# Tuning an antibody against a RelE/ParE family toxin

The target, a type II toxin-antitoxin system RelE/ParE family toxin from Hyphomicrobiales: MKRRSIIYAPAAGDDLDWIYDTIAQAGTPAIASGFEQSIRAFCEGLEYGAERGTLHSELRQGLRTIGFARRVTVAFTVEDRRVVILRIFYGGRDWEADFG

The starting antibody Fv: VH: EVQLVQSGAEVKKPGESLKISCKGSGYTFTSYLIGWVRQMPGKGLEWMGIIDPANSDTRYSPSFQGQVTISADKSITTAYLQWSSLKASDTAMYYCARTDGLFWYDYWGQGTLVTVSS VL: DIVMTQTPLSSPVTLGQPASISCRSSQSLSERFQFIFLSWLQQRPGQPPRLLIYDGDDRASGVPDRFSGSGAGTDFTLKISRVEAEDVGVYYCMQNLQAPHTFGGGTKVEIK

Predicted complex (target, then binder):
Amino acid sequence: MKRRSIIYAPAAGDDLDWIYDTIAQAGTPAIASGFEQSIRAFCEGLEYGAERGTLHSELRQGLRTIGFARRVTVAFTVEDRRVVILRIFYGGRDWEADFG
Amino acid sequence: EVQLVQSGAEVKKPGESLKISCKGSGYTFTSYLIGWVRQMPGKGLEWMGIIDPANSDTRYSPSFQGQVTISADKSITTAYLQWSSLKASDTAMYYCARTDGLFWYDYWGQGTLVTVSS
Amino acid sequence: DIVMTQTPLSSPVTLGQPASISCRSSQSLSERFQFIFLSWLQQRPGQPPRLLIYDGDDRASGVPDRFSGSGAGTDFTLKISRVEAEDVGVYYCMQNLQAPHTFGGGTKVEIK
């Protein structure tokens, strides 16, 4: 099974920052940190078997999405040596609009 | 099956202490927060606070800060709501509810009726 | 604190007819990703609350499609397309944008 590096695009970093701030505002910083860590652990799990999720080539060539629990949609592409995490959407919203 | 089972109804006098419980089952207890909600007789819902059972981090509504203690024992998958000295105005139904980092309360306990009277 | 205002206080409805419940927040509950920090709860007589709608317009598991949520910003609506006898109860909106989480005052739906 091919091993790939996990790369976070700047927009995915911004998404994670927003998710942290949102959860901290509604709960506590510790809850927010724990949730962010779980998202990062999930994304890093794509190191092996990265050709998962749903392919959305009609929206953008090579675009894939995969759900993490019922709350998070990870948008990514798979390259030969890397997985690029493009966006991290929170709450199961109409994320397709961000690619249209 | 996800369940939150609360301790039974309580009849108390003013000044007595009380600790009521909420036992979670059918899920990984430490992966979810437990919130507590008060409903006074014939009234609406009031959020009291939340706890993360994994590390006992809590957040209280300003209206309840210092009035109650929220705690959890993850080894027996149980959250608690506690008063050191009950008042007649504490007479209410108390619900626990489960949530994740999105704070949608997706499963609720059956409620514990607390009656405080002379 | 975010104040949640529900109208009407009571909604007597003929069986099989629609019901509409309004909820207004004191500040916007719409955020990035078009995410809406609003839930609707149903409380049948003598029962605990039940999650009905989350994220503004998403039905919780097991909730019939006659229930729908809509709205954005500060104005939100819960609709029941055809009220059934089992829909009798009190409905609450709740914001989950920030602590303390706050509820509307409730709307009682009853059959007339």

The site includes a helix carrying Asp15, Trp18, Thr22 and Gln25, nearby Ile31, a strand bearing Phe89 and Tyr90, and the loop residues Arg71 and Arg93. Antibody residues are marked VH or VL and numbered sequentially along each chain; unmarked residues belong to the toxin.

Each variant is built on the reference, the best design so far. All structures and outcomes here are predictions from a model, with no experiment behind them.

## 1. VH F103Q + VL R32Y

What happens when one loop loses a ring and another gains one? VH Phe103 has no consistent toxin contact, while VL Arg32 forms a salt bridge with Asp15 and lies against Trp18. The variant is predicted to bind worse. It cannot be placed reliably, though losing the charge pair is a plausible cost.

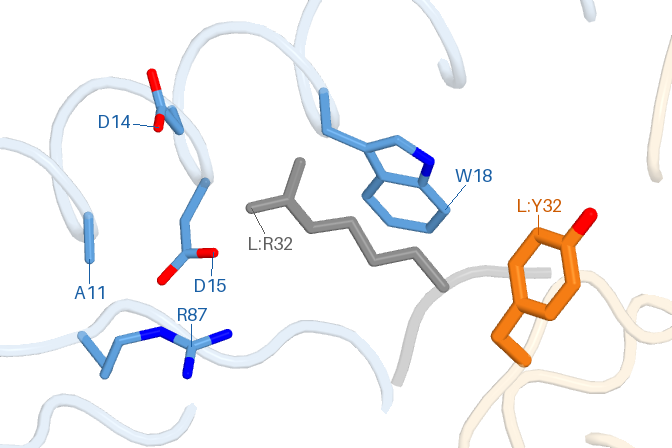
VL R32Y overlaid on the reference pose, with the old side chain gray, the new one orange and toxin residues, including Asp15 and Trp18, blue. Only one of the repeated predictions is pictured each time, with dashes for its possible hydrogen bonds; a bond that most other predictions lack is treated as absent in the text.

## 2. VH D100Y + VL Q98S

VH Asp100 has no regular toxin partner, and VL Gln98 rests on Gln25. Does enlarging the first and shortening the second help? Computed binding goes down. The pose is uncertain, so neither tyrosine's bulk nor serine's shorter reach can be singled out.

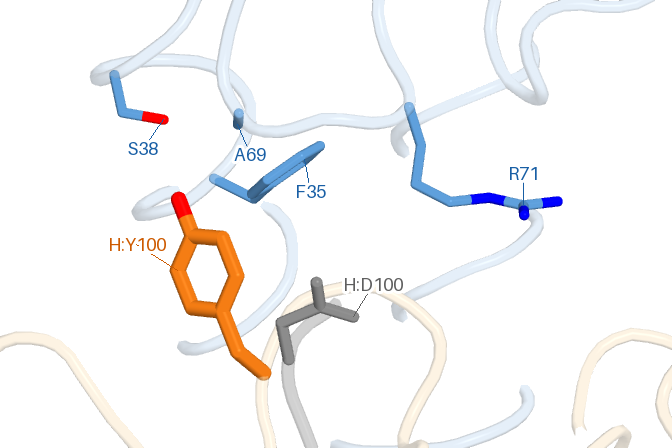
VH D100Y near Phe35, Ala69 and Arg71.

## 3. VH F103K

Can VH Phe103, without a lasting toxin contact, become lysine? This variant scores below the reference and has no dependable pose. The lone edit suggests the ring matters, perhaps by shaping CDR-H3, which would also fit the glutamine result in variant 1.

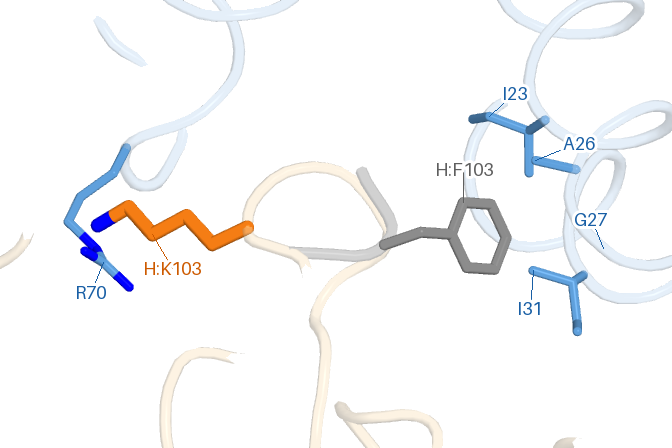
VH F103K overlaid on the reference pose, near Ile23, Ala26 and Arg70.

## 4. VL F37L + L97F

VL Phe37 sits against Trp18 and Thr22, and VL Leu97 hydrogen-bonds to Gln25 through its backbone. What if they trade side chains? The result is a poorer predicted binder with unresolved geometry. Leucine may cover Trp18 less well than a flat ring does.

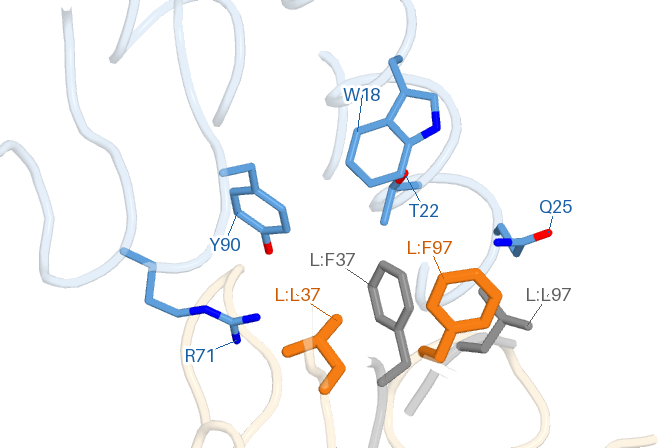
VL F37L + L97F with Trp18, Thr22 and Gln25.

## 5. VH I50E + VL L97F

How does VL L97F fare with a different partner? VH Ile50 makes no stable toxin contact, while VL Leu97 has its backbone bond to Gln25. The pair is expected to reduce affinity, and no clear pose emerges. VL L97F is now a suspect, but it has not been isolated.

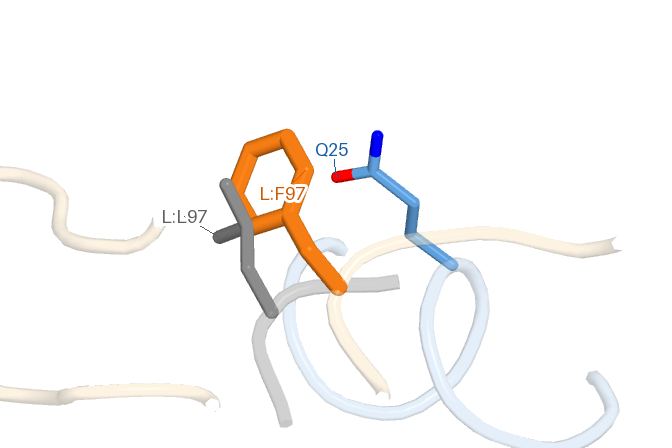
VL L97F beside Gln25.

## 6. VL Q34Y + F37W

Would larger aromatics suit CDR-L1? VL Gln34 has no persistent partner, whereas VL Phe37 meets Trp18 and Thr22. Computed binding drops, leaving the placement uncertain. With variant 4, this hints that VL position 37 prefers phenylalanine's size, although both variants carry a second edit.

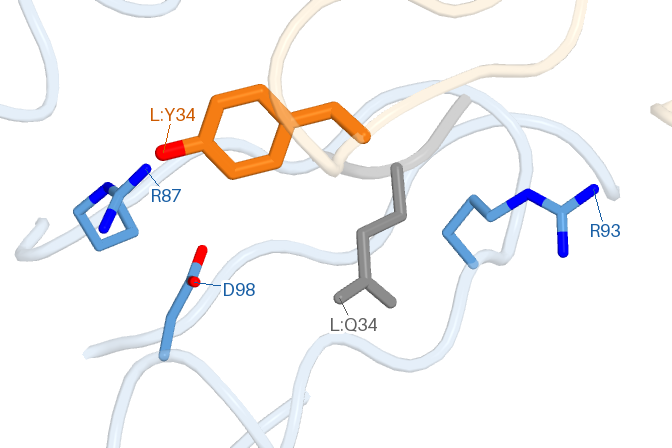
VL Q34Y overlaid on the reference pose, near Arg87, Arg93 and Asp98.

## 7. VL D55W + G56A

Neither VL Asp55 nor VL Gly56 consistently touches the toxin. Is there room for more bulk in CDR-L2? The variant is predicted to bind worse. Without a trustworthy pose, crowding and the loss of an acid near Arg93 remain only possibilities.

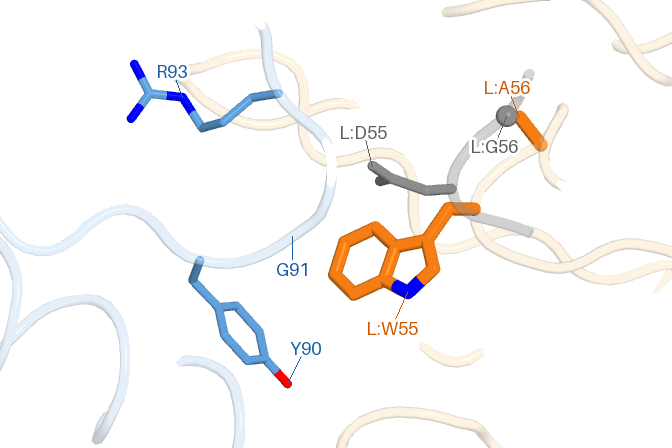
VL D55W + G56A with Tyr90, Gly91 and Arg93.

## 8. VH D100A + W104H

What about smaller residues at VH Asp100 and VH Trp104, both lacking firm contacts? Computed binding stays about the same, so the reference is unchanged. VH His104 hydrogen-bonds to Arg71 and VH Asp57 to Thr28. Such bonds may merely replace those made with water.

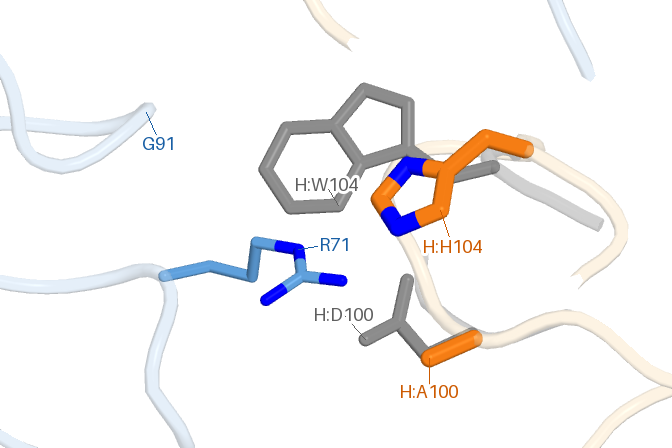
VH D100A + W104H with Arg71 and Gly91.

## 9. VH L33G + VL R32N

VH Leu33 leans on Ile31, and VL Arg32 engages Asp15 and Trp18. Can both be trimmed? This design scores below the reference. Its pose is unreliable, but glycine offers Ile31 no side chain and asparagine cannot form a salt bridge, so either could contribute.

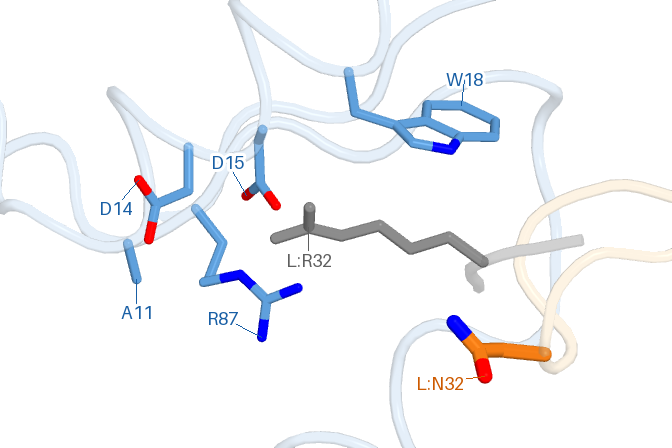
VL R32N overlaid on the reference pose, near Asp15 and Trp18.

## 10. VL D55W + Q98Y

Do rings work in place of VL Asp55, which has no settled contact, and VL Gln98, which touches Gln25? Together they make a poorer predicted binder, with no credible pose to explain why. Each position has appeared in a losing pair before, but neither has been edited alone.

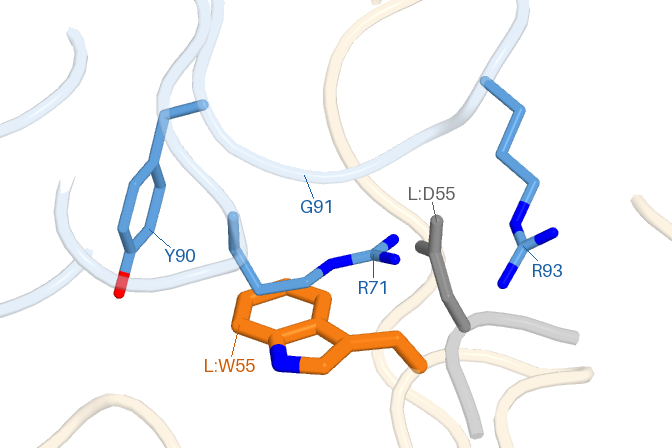
VL D55W among Arg71, Tyr90 and Arg93.

## 11. VH G101M + VL D57W

VH Gly101 only grazes Ile23 and Tyr90, while VL Asp57 forms a salt bridge with Arg93. What do large hydrophobic replacements do? Computed binding goes up, and this becomes the reference.

VH Met101 nestles against Ile31 and Phe35, its backbone hydrogen-bonding to Tyr90. VL Trp57 lies against Arg93, and VH Asp57 gains a hydrogen bond to Thr28. Covering more nonpolar surface probably helps, though the edits' shares cannot be separated.

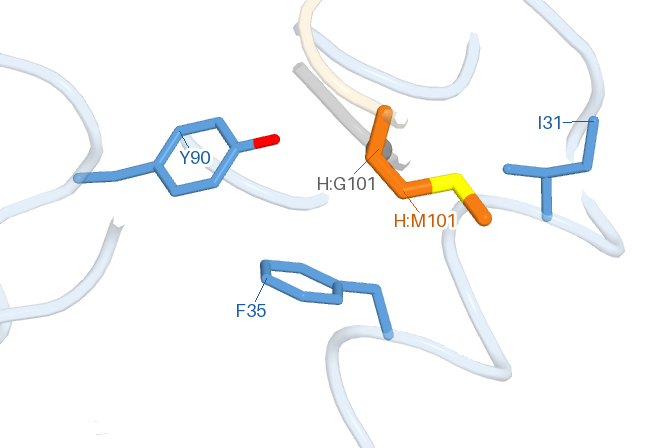
VH G101M with Ile31, Phe35 and Tyr90.

## 12. VL R32L + D55I

In this reference, VL Arg32 bonds to the Asp14 backbone besides meeting Asp15 and Trp18. VL Asp55 now holds Arg93 by salt bridge, backbone hydrogen bond and packing. Can nonpolar residues substitute?

The edits are expected to reduce affinity. VL Leu32 keeps only Trp18, and VL Ile55 just brushes Gly91. Lost charge pairing is the likely cause, consistent with earlier replacements at both positions.

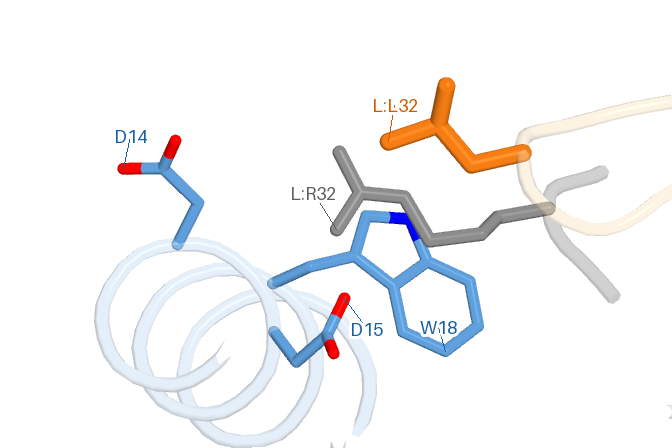
VL R32L with Asp14, Asp15 and Trp18.

## 13. VL E31G

VL Glu31 hardly reaches Trp18. Does removing its side chain matter? The variant is predicted to bind better and takes over as the reference. VL Gly31 touches Trp18 just as lightly, so contacts do not explain the gain. Glycine may let the loop settle more comfortably.

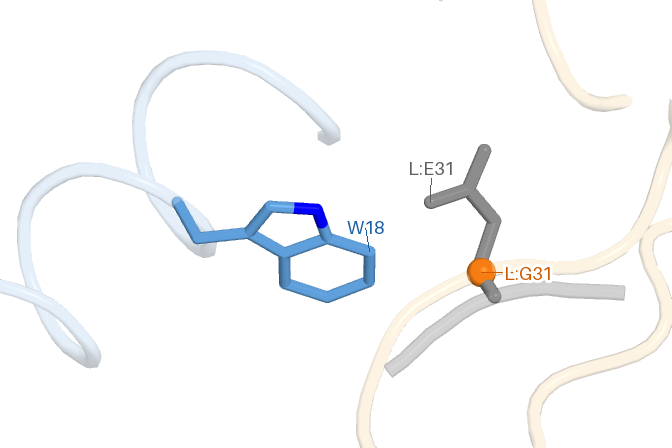
VL E31G beside Trp18.

## 14. VL F35M + I36V

VL Phe35 now contacts Trp18, Tyr90 and Gly91, and VL Ile36 skims Arg93. How do slimmer side chains fare? The pair scores above the reference and is carried forward.

VL Met35 keeps the same partners, VL Val36 has no regular contact, and VL Gln34 gains a hydrogen bond to the Asp94 backbone. A subtle refitting of CDR-L1 may be responsible.

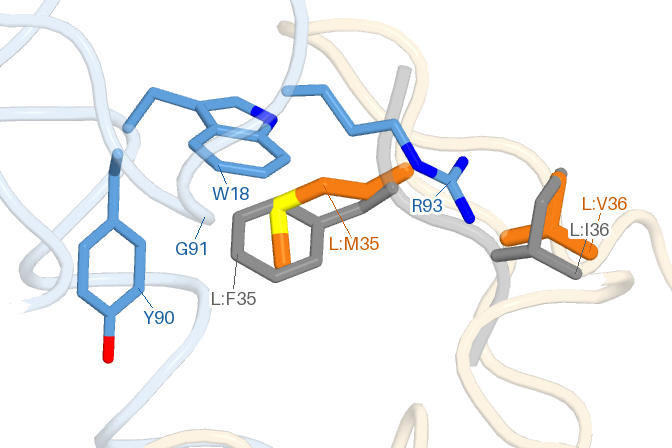
VL F35M + I36V with Trp18, Tyr90, Gly91 and Arg93.

## 15. VH D100E + L102V

By now VH Asp100 forms a salt bridge with Arg71, and VH Leu102 rests on Arg71 and Tyr90. What if the acid grows and the leucine shrinks? This gives a better predicted binder and a new reference.

VH Glu100 pairs with Arg70, VH Val102 meets Ala26, and VH Phe103 reaches Thr22. VH Met101 lies against Ile23 and Phe35, giving up Ile31 and its bond to Tyr90, while VH Asp52 also leaves Ile31. The gain may come from CDR-H3 reseating as a whole.

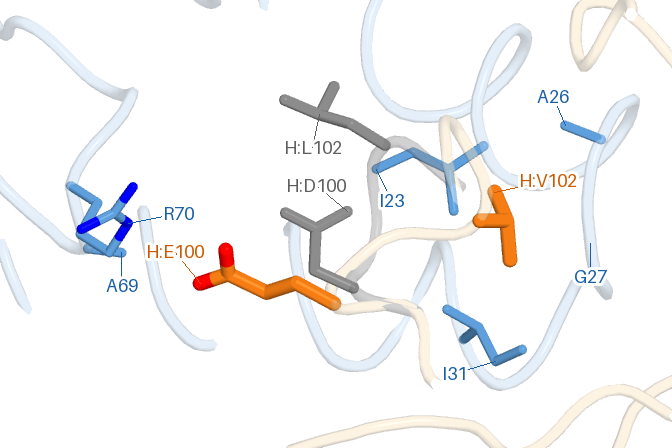
VH D100E + L102V near Ile23, Ala26 and Arg70, with the previous binder overlaid on the new pose.

## The best design

Variant 15 is the best overall and is predicted to bind far better than the start, with a confidently modelled interface. It carries VH D100E + G101M + L102V and VL E31G + F35M + I36V + D57W.

Its sequence: VH: EVQLVQSGAEVKKPGESLKISCKGSGYTFTSYLIGWVRQMPGKGLEWMGIIDPANSDTRYSPSFQGQVTISADKSITTAYLQWSSLKASDTAMYYCARTEMVFWYDYWGQGTLVTVSS VL: DIVMTQTPLSSPVTLGQPASISCRSSQSLSGRFQMVFLSWLQQRPGQPPRLLIYDGWDRASGVPDRFSGSGAGTDFTLKISRVEAEDVGVYYCMQNLQAPHTFGGGTKVEIK

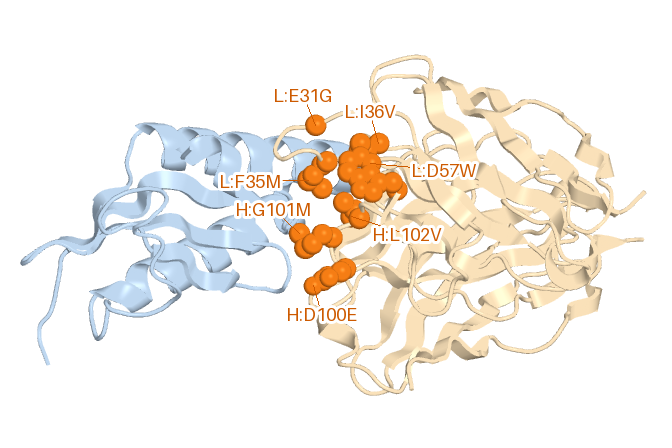
The final complex, with the toxin pale blue, the antibody pale orange and side chains that differ from the start as orange spheres.

## What this toxin wants from a binder

The predictions favor hydrophobic cover across the helices and strand. VL Phe33 and VL Met35 span Trp18 and Tyr90, and VL Phe37 covers Trp18 and Thr22. VH Leu33 meets Ile31, while methionine, valine and phenylalanine at VH 101–103 fit the surface around Ile23, Ala26 and Phe35.

Around that core, they favor complementary charges: VL Arg32 for Asp15, VH Glu100 for Arg70, and VL Asp55 and VL Asp58 for Arg93, with VL Trp57 alongside. VH Arg59 and CDR-L3 hydrogen-bond to the helix end at Ala24–Gly27, largely through its backbone. Glycine is preferred over glutamate at VL 31.

The models argue against lysine at VH 103. More tentatively, because those edits came in pairs, they discourage removing the charges at VL 32 and VL 55, resizing VL Phe37, or replacing VL Leu97 and VL Gln98.